# Nanobody design against a PepSY-like protein from Duncaniella dubosii

The target is a putative beta-lactamase-inhibitor-like PepSY-like domain-containing protein, possibly a single domain of it: MTGASSYDVLFASGLEIDFDADGNWTDVDAPRGKVLPAGIVPLEIEEQLPDLSTTTGVNEISRDIYGYELELINGQELAFDTTYKFLGFLD

The starting binder is a 117-residue nanobody: EVQLVESGGGLVQPGGSLRLSCAASGGTEPIRRMGWFRQAPGKEREFVAAIKTKSGSTAYADSVKGRFTISADNSKNTAYLQMNSLKPEDTAVYYCAKLFARLVTDWGQGTLVTVSS

The two are predicted to dock like this:
Amino acid sequence: MTGASSYDVLFASGLEIDFDADGNWTDVDAPRGKVLPAGIVPLEIEEQLPDLSTTTGVNEISRDIYGYELELINGQELAFDTTYKFLGFLD
Amino acid sequence: EVQLVESGGGLVQPGGSLRLSCAASGGTEPIRRMGWFRQAPGKEREFVAAIKTKSGSTAYADSVKGRFTISADNSKNTAYLQMNSLKPEDTAVYYCAKLFARLVTDWGQGTLVTVSS
């Protein structure tokens, strides 16, 4: 659900990227059961994942002015602030 | 700044039903998670339900599981709380909220629900 204009791009691989009006990505979604390509999840977040979950494959990432939300392949949801500090699991 | 406007509150007898609506407008950020909180007189505001607007995934407080259902209509930028089998202890002001993680980033004004015979 959106309050302002935005657009998305669907790649042939099934990857979808949503953008805000300024051209900054807001959401990146891999196809169901697939992991995101390397380079999308910030390294500072990726480095924390092995300590936080037994499953580290990331299916989705979103960001806004408050930080980042990730959904792992196993369905776990994690939140990080804009400085990549872990904020907790979301159910 | 997103504006959240609740509607649908009122007086209902025990065992009755109400449907609350929360219309969102005006914001520049995507709304990925919306929720309902409630505050009974003399008590702290407590979590009731939340929904991820894209996937439809939901979470509920134990006290309302099986009786309340949260839903969203993304085409209308509106979230709903269907409240069934209402009890006097459900009496509260109900607030709609936009969420990031567990943080409420924006609150609605609230709508009063009174459950009384």

The site spans acidic strands of the target (D27, D29, E60, D64, E69, E77), its I65–G67 loop, a nonpolar stretch from L87 to L90, and its N-terminus. Numbering is sequential along each chain, with no antibody scheme applied. All complexes here are computer models, and the binding outcomes are predicted from them, not measured.

Trial 1. E29Y/R102N, in CDR1 and CDR3, is predicted to strengthen binding greatly. Binder E29 puts a negative charge beside target D64. Tyrosine removes it, keeps the packing on target D64 and I65, and reaches T26 and R63. Binder N102 retains arginine's hydrogen bond to the target F89 backbone and adds packing on L90. Relief of repulsion and fuller packing are plausible causes, though neither change is isolated. Both are carried forward.

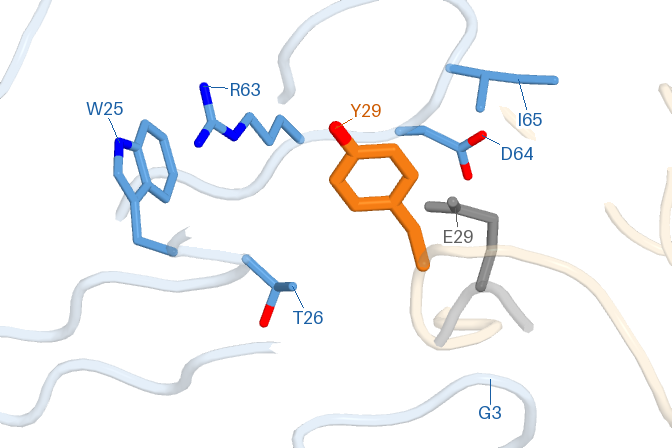
E29Y near target T26, R63, D64 and I65, with the old side chain gray, the new one orange and target residues blue. Dashes in these pictures mark polar contacts in a single prediction; the discussion ignores those that don't recur across predictions.

Trial 2. Y29I/N102T is expected to hurt badly compared with that new best design. Isoleucine still lies against target D64 and I65 but falls short of T26 and R63, while threonine loses the contacts with target F89 and L90. Both shorter-reaching, branched side chains give up contact, so either could be responsible.

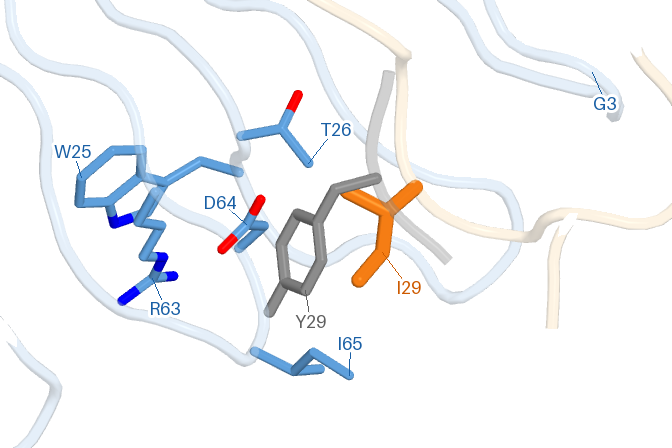
Y29I with target T26, R63, D64 and I65.

Trial 3. Y29W/N102H is predicted to destabilize the complex substantially. Tryptophan packs on the same target residues as tyrosine, and histidine preserves the contacts with target F89 and L90. Elsewhere, binder E1 leaves target I65 and binder A101 leaves target L87, but the contacts do not really explain a loss this large.

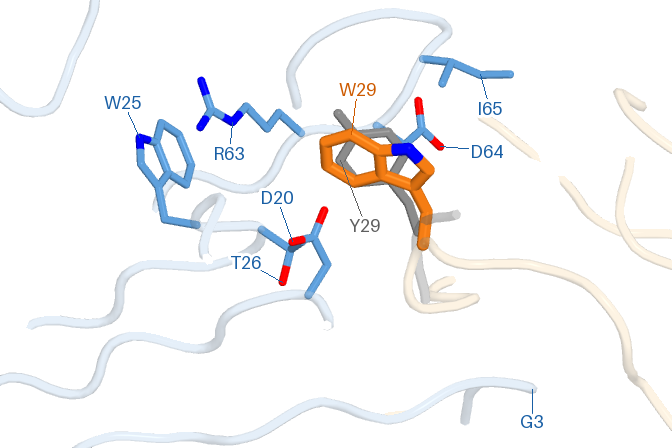
Y29W with target T26, R63, D64 and I65.

Trial 4. D106L, in CDR3, is predicted to impair binding severely. The aspartate only grazes target Y66, and leucine finds no lasting partner. Binder Y29 also loses its packing on target T26 and R63, which suggests an indirect effect on how the loops sit.

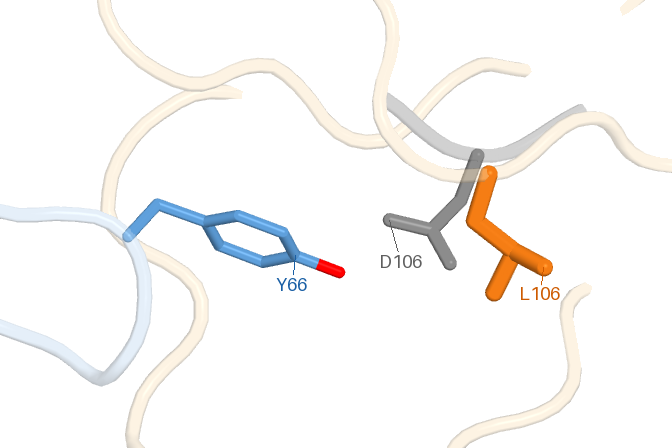
D106L beside target Y66.

Trial 5. With D106Q, binding is predicted to weaken sharply. Glutamine stays polar but drops the charge, and makes no consistent contact with the target. Binder E1 comes away from target I65, a small difference that leaves the result largely unexplained.

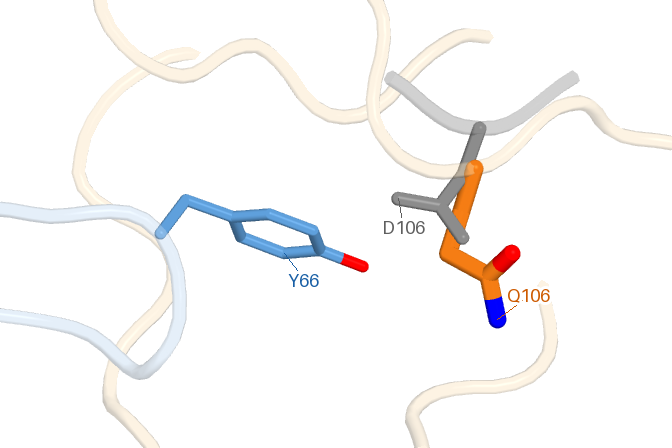
D106Q beside target Y66.

Trial 6. G26F/K52I, in CDR1 and CDR2, is expected to hurt considerably. Binder G26 brushes target T2 and G3, and the bulky phenylalanine does not engage them. Isoleucine gives up binder K52's salt bridge to target E77. Binder R32 shifts toward target E60, E69 and E77, and binder Y29 loses target T26 and R63. CDR1 appears displaced, and either change could contribute.

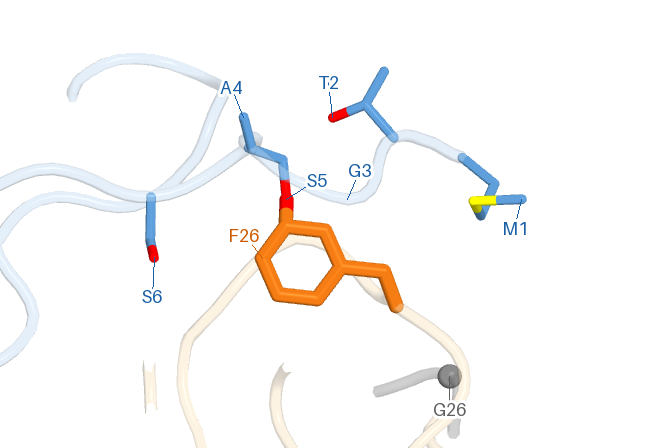
G26F beside target residues M1 through S6.

Trial 7. F100I, in CDR3, is predicted to destabilize the complex severely. The phenylalanine lies across target D64, Y66, G67, Y68 and E69. With isoleucine, the binder cannot be placed reliably, so there are no new contacts to read. A branched aliphatic group probably cannot cover this surface as a flat ring does.

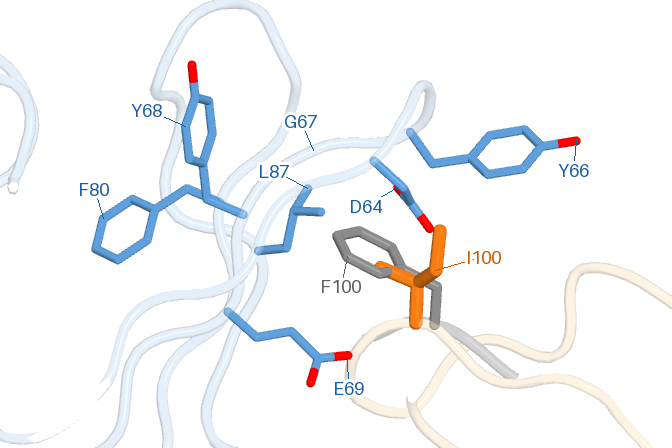
F100I with target D64 and Y66 through E69.

Trial 8. I31V/T105V, in CDR1 and CDR3, is predicted to improve binding. Binder residue 31 goes from packing on target T2 to skimming G3. Binder V105 packs on target Y66 as threonine did, with a methyl replacing the hydroxyl, which may suit the aromatic ring better. Binder R32 gains a salt bridge to target D64, and binder D106 a hydrogen bond to target Y66. The credit cannot be divided, and both changes join the best design so far.

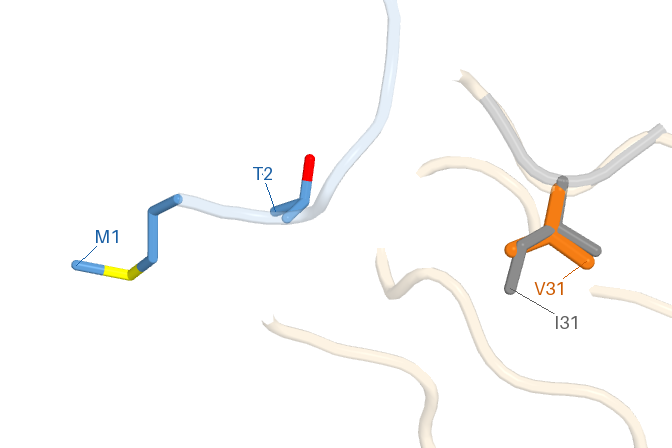
I31V beside target M1 and T2.

Trial 9. R32N, in CDR1, is predicted to weaken binding greatly. Arginine forms salt bridges with target D27 and D64, hydrogen bonds to the backbone of T26 and R63, and packs on S62. Asparagine manages only a hydrogen bond to target S62. This acidic patch seems to need arginine's reach and charge, and added binder packing on target M1 does not compensate.

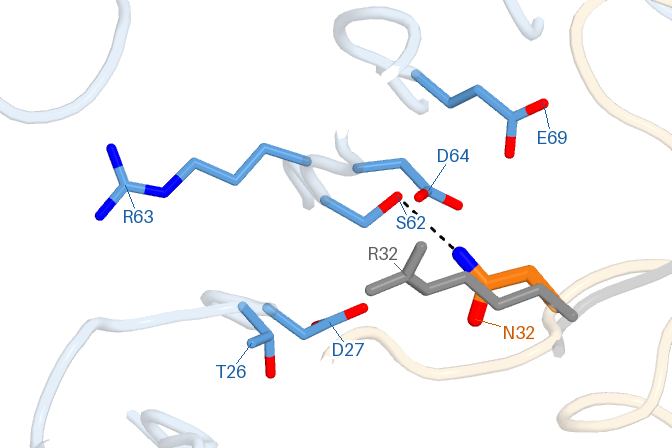
R32N with target T26, D27, S62, R63 and D64.

Trial 10. T28V/Y29E, both in CDR1, is expected to hurt badly. Binder residue 28 loosens its contact with target D20. Glutamate at 29 trades the ring's broad packing for glancing contact with target G3, D64 and I65, and returns a negative charge to an acidic neighborhood.

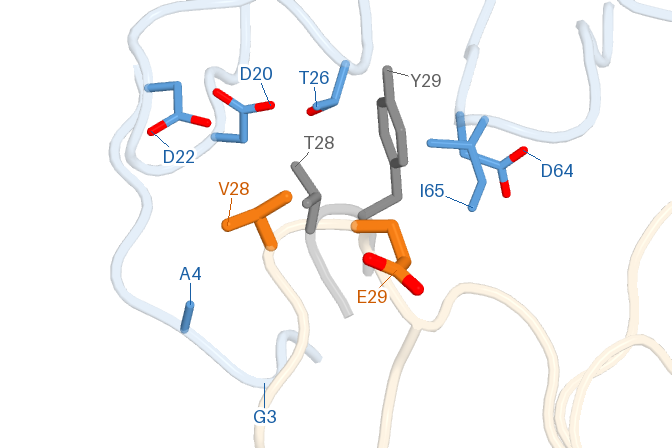
T28V/Y29E with target D20, T26, D64 and I65.

Trial 11. T28V alone is predicted to leave binding about the same, and is not kept. Valine packs on target D20 just as the similarly shaped threonine does, so the hydroxyl appears dispensable. That points to Y29E as the main cause of the previous loss.

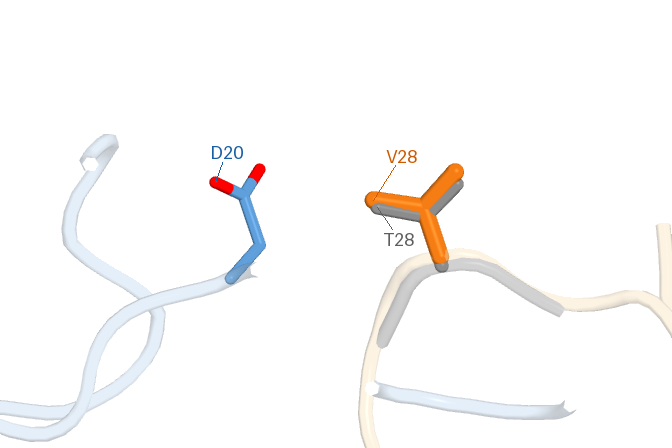
T28V beside target D20.

Trial 12. Y29G is predicted to impair binding markedly. Without a side chain, the position loses target T26, R63, D64 and I65 and merely brushes G3 and A4. Binder F100 also slips off target D64. Glycine is uncharged, so avoiding repulsion is apparently not enough: the tyrosine's packing seems to count, and glycine may also loosen the loop.

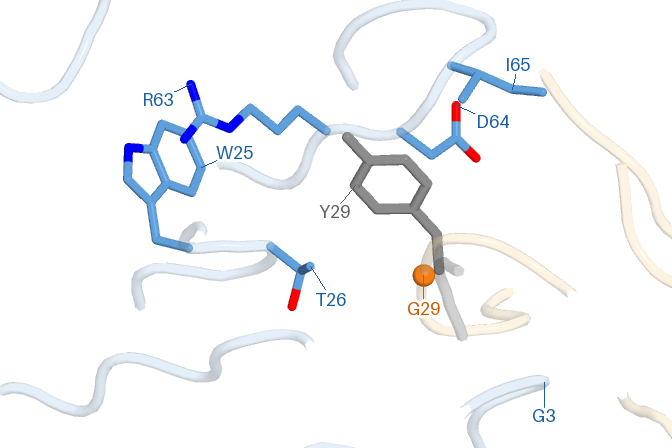
Y29G with target G3, T26, R63, D64 and I65.

Trial 13. D106L, now on the design carrying V31 and V105, is predicted to stabilize the complex. Leucine gives up aspartate's hydrogen bond to target Y66 and makes no lasting contact itself. Binder E1, in the framework, instead hydrogen bonds to and packs on target Y66, despite coming close to the like-charged D64. The benefit looks indirect and, given trial 4, dependent on the surrounding sequence. L106 is carried forward.

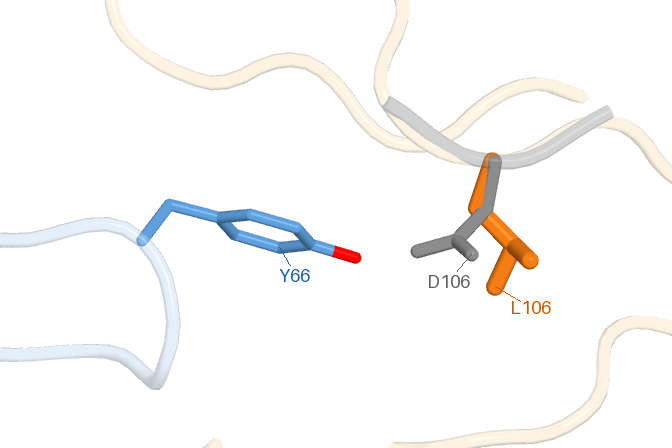
D106L beside target Y66.

Trial 14. Y29I/M34F, both in CDR1, is predicted to weaken binding. Isoleucine holds target T26 and D64 but loses R63 and I65. Binder M34 has only a marginal contact with target M1, and phenylalanine has no steady one. Reduced coverage at 29 fits trial 2, though the larger residue at 34 could also disturb the nanobody's own packing.

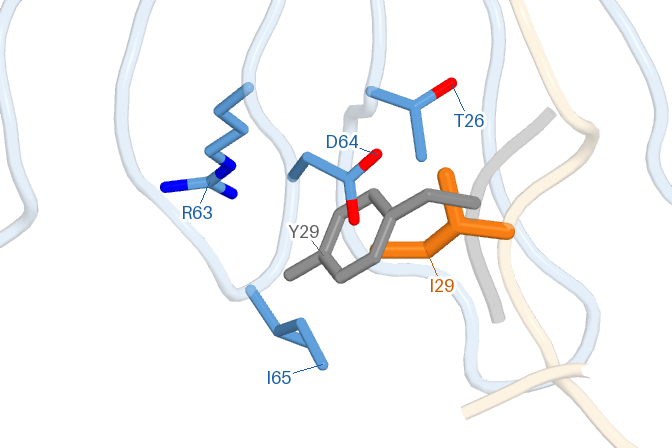
Y29I with target T26, R63, D64 and I65.

Trial 15. F100L is expected to hurt greatly. Leucine keeps target E69 but leaves D64 and Y66 through Y68, settling against A79 and L87. Binder E1 also loses target I65 and Y66. Hydrophobicity alone does not seem to replace the ring, since leucine occupies a different patch.

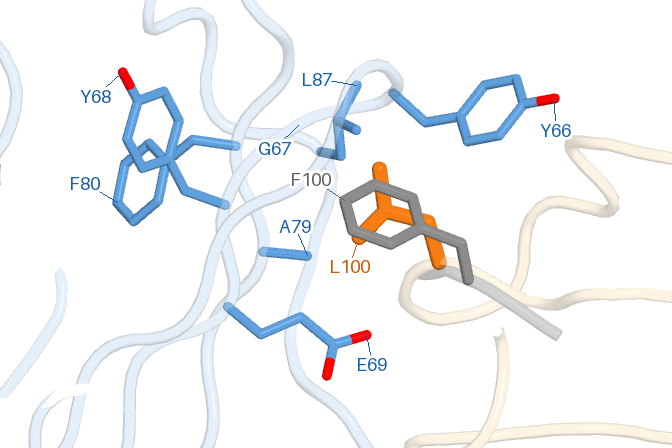
F100L with target Y66 through E69, A79 and L87.

Trial 16. V31I/F100Y is predicted to impair binding. Either residue at binder position 31 packs on target M1 and forms a backbone hydrogen bond with it. Tyrosine keeps most of phenylalanine's packing and hydrogen bonds to the backbone of target Y68 and F80, but binder A101 loses its backbone hydrogen bond to target E69. Accommodating the hydroxyl may shift CDR3, although V31I could share the blame.

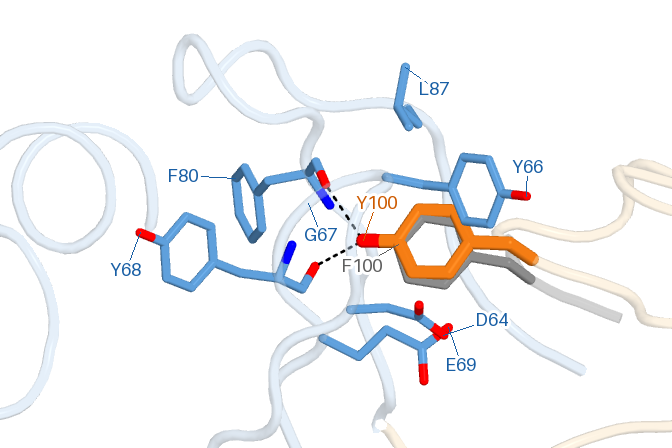
F100Y with target D64, Y66 through E69, and F80.

Trial 17. K54R/F100V, in CDR2 and CDR3, is predicted to destabilize the complex heavily. No dependable binding arrangement emerges, so neither new side chain can be assessed. Binder K54 had paired with target D29, and arginine keeps that charge. Valine is the likelier cause, as it removes the ring much as isoleucine did in trial 7.

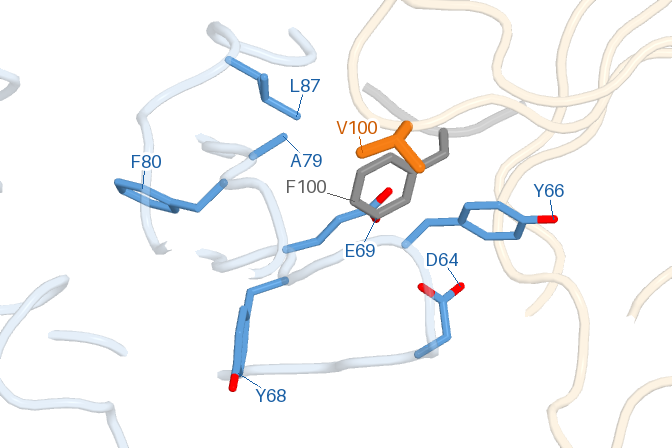
F100V with target D64, Y66, Y68 and E69.

Trial 18. For T28Y/Y29F, the prediction is much weaker binding. Tyrosine at 28 spreads beyond target D20 to T2, S6 and T26, while phenylalanine at 29 abandons the T26/R63–I65 patch for Y66. Binder E1 loses target I65 and Y66. The new bulk at 28 may push its neighbor aside, so the loss cannot be assigned to the missing hydroxyl at 29.

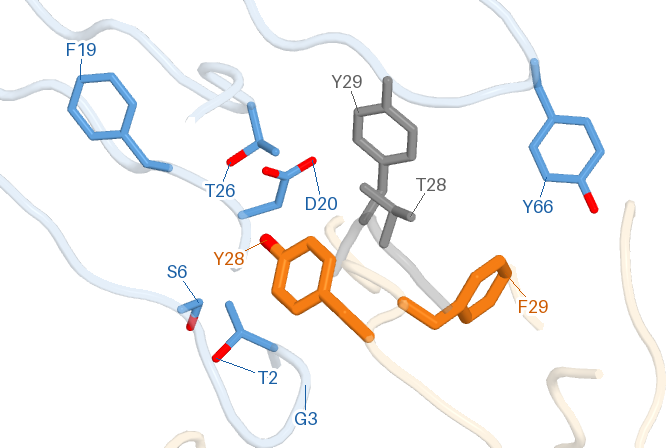
T28Y/Y29F with target T2, S6, D20, T26 and Y66.

Trial 19. K54R alone is predicted to make little difference to binding, and is not kept. Arginine preserves the salt bridge to target D29 and adds packing and a salt bridge with D27, without evident benefit. Either positive residue seems to serve, which supports F100V as the cause of the loss in trial 17.

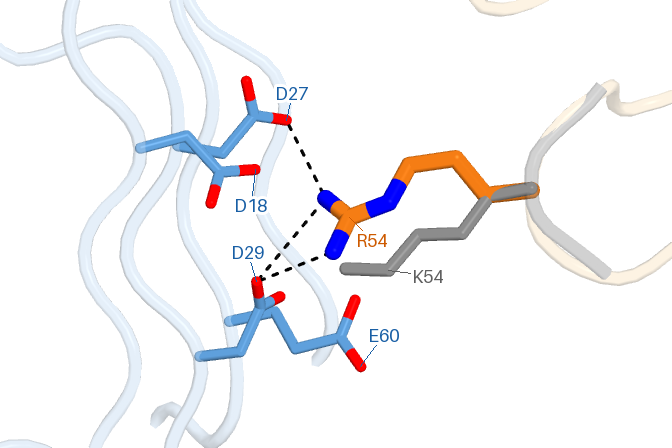
K54R with target D18, D27, D29 and E60.

The best design overall comes from trial 13 and carries E29Y/I31V/R102N/T105V/D106L. Its interface is modeled with confidence, and it is predicted to bind far better than the starting nanobody.

Its sequence is: EVQLVESGGGLVQPGGSLRLSCAASGGTYPVRRMGWFRQAPGKEREFVAAIKTKSGSTAYADSVKGRFTISADNSKNTAYLQMNSLKPEDTAVYYCAKLFANLVVLWGQGTLVTVSS

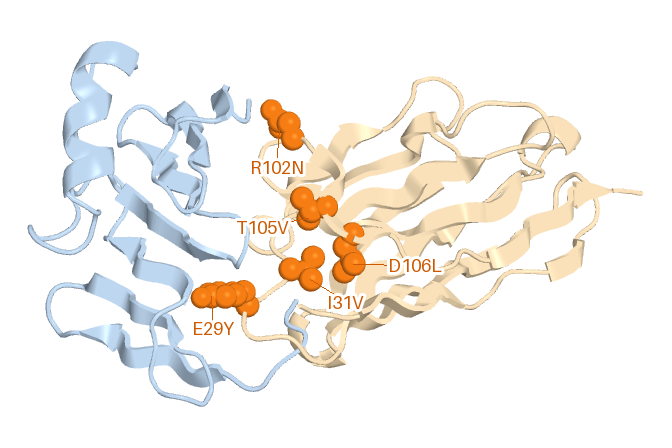
The final complex, with the target pale blue, the binder pale orange and side chains that differ from the start as orange spheres.

Against this target, the predictions favor a binder built around Y29, R32 and F100. Tyrosine at 29 covers target T26 and R63–I65, arginine at 32 bridges target D27 and D64, and phenylalanine at 100 lies along target D64 and Y66–E69. Avoid glycine or a negative charge at 29, a short neutral residue at 32, and aliphatic side chains at 100. Other aromatics at 29 and 100 also fare worse, though they are seen only alongside a second change.

Around that core, the models favor lysine or arginine at binder position 54, facing target D29, and a small residue such as threonine or valine at 28, against target D20. Binder G26, K52 (paired with target E77) and N102 (against target F89 and L90) are reasonable to retain, but none is tested alone. Valines at binder positions 31 and 105 are favored as a pair. Leucine at 106 is expected to help only on the design carrying that pair, so it needs rechecking whenever the surrounding sequence changes.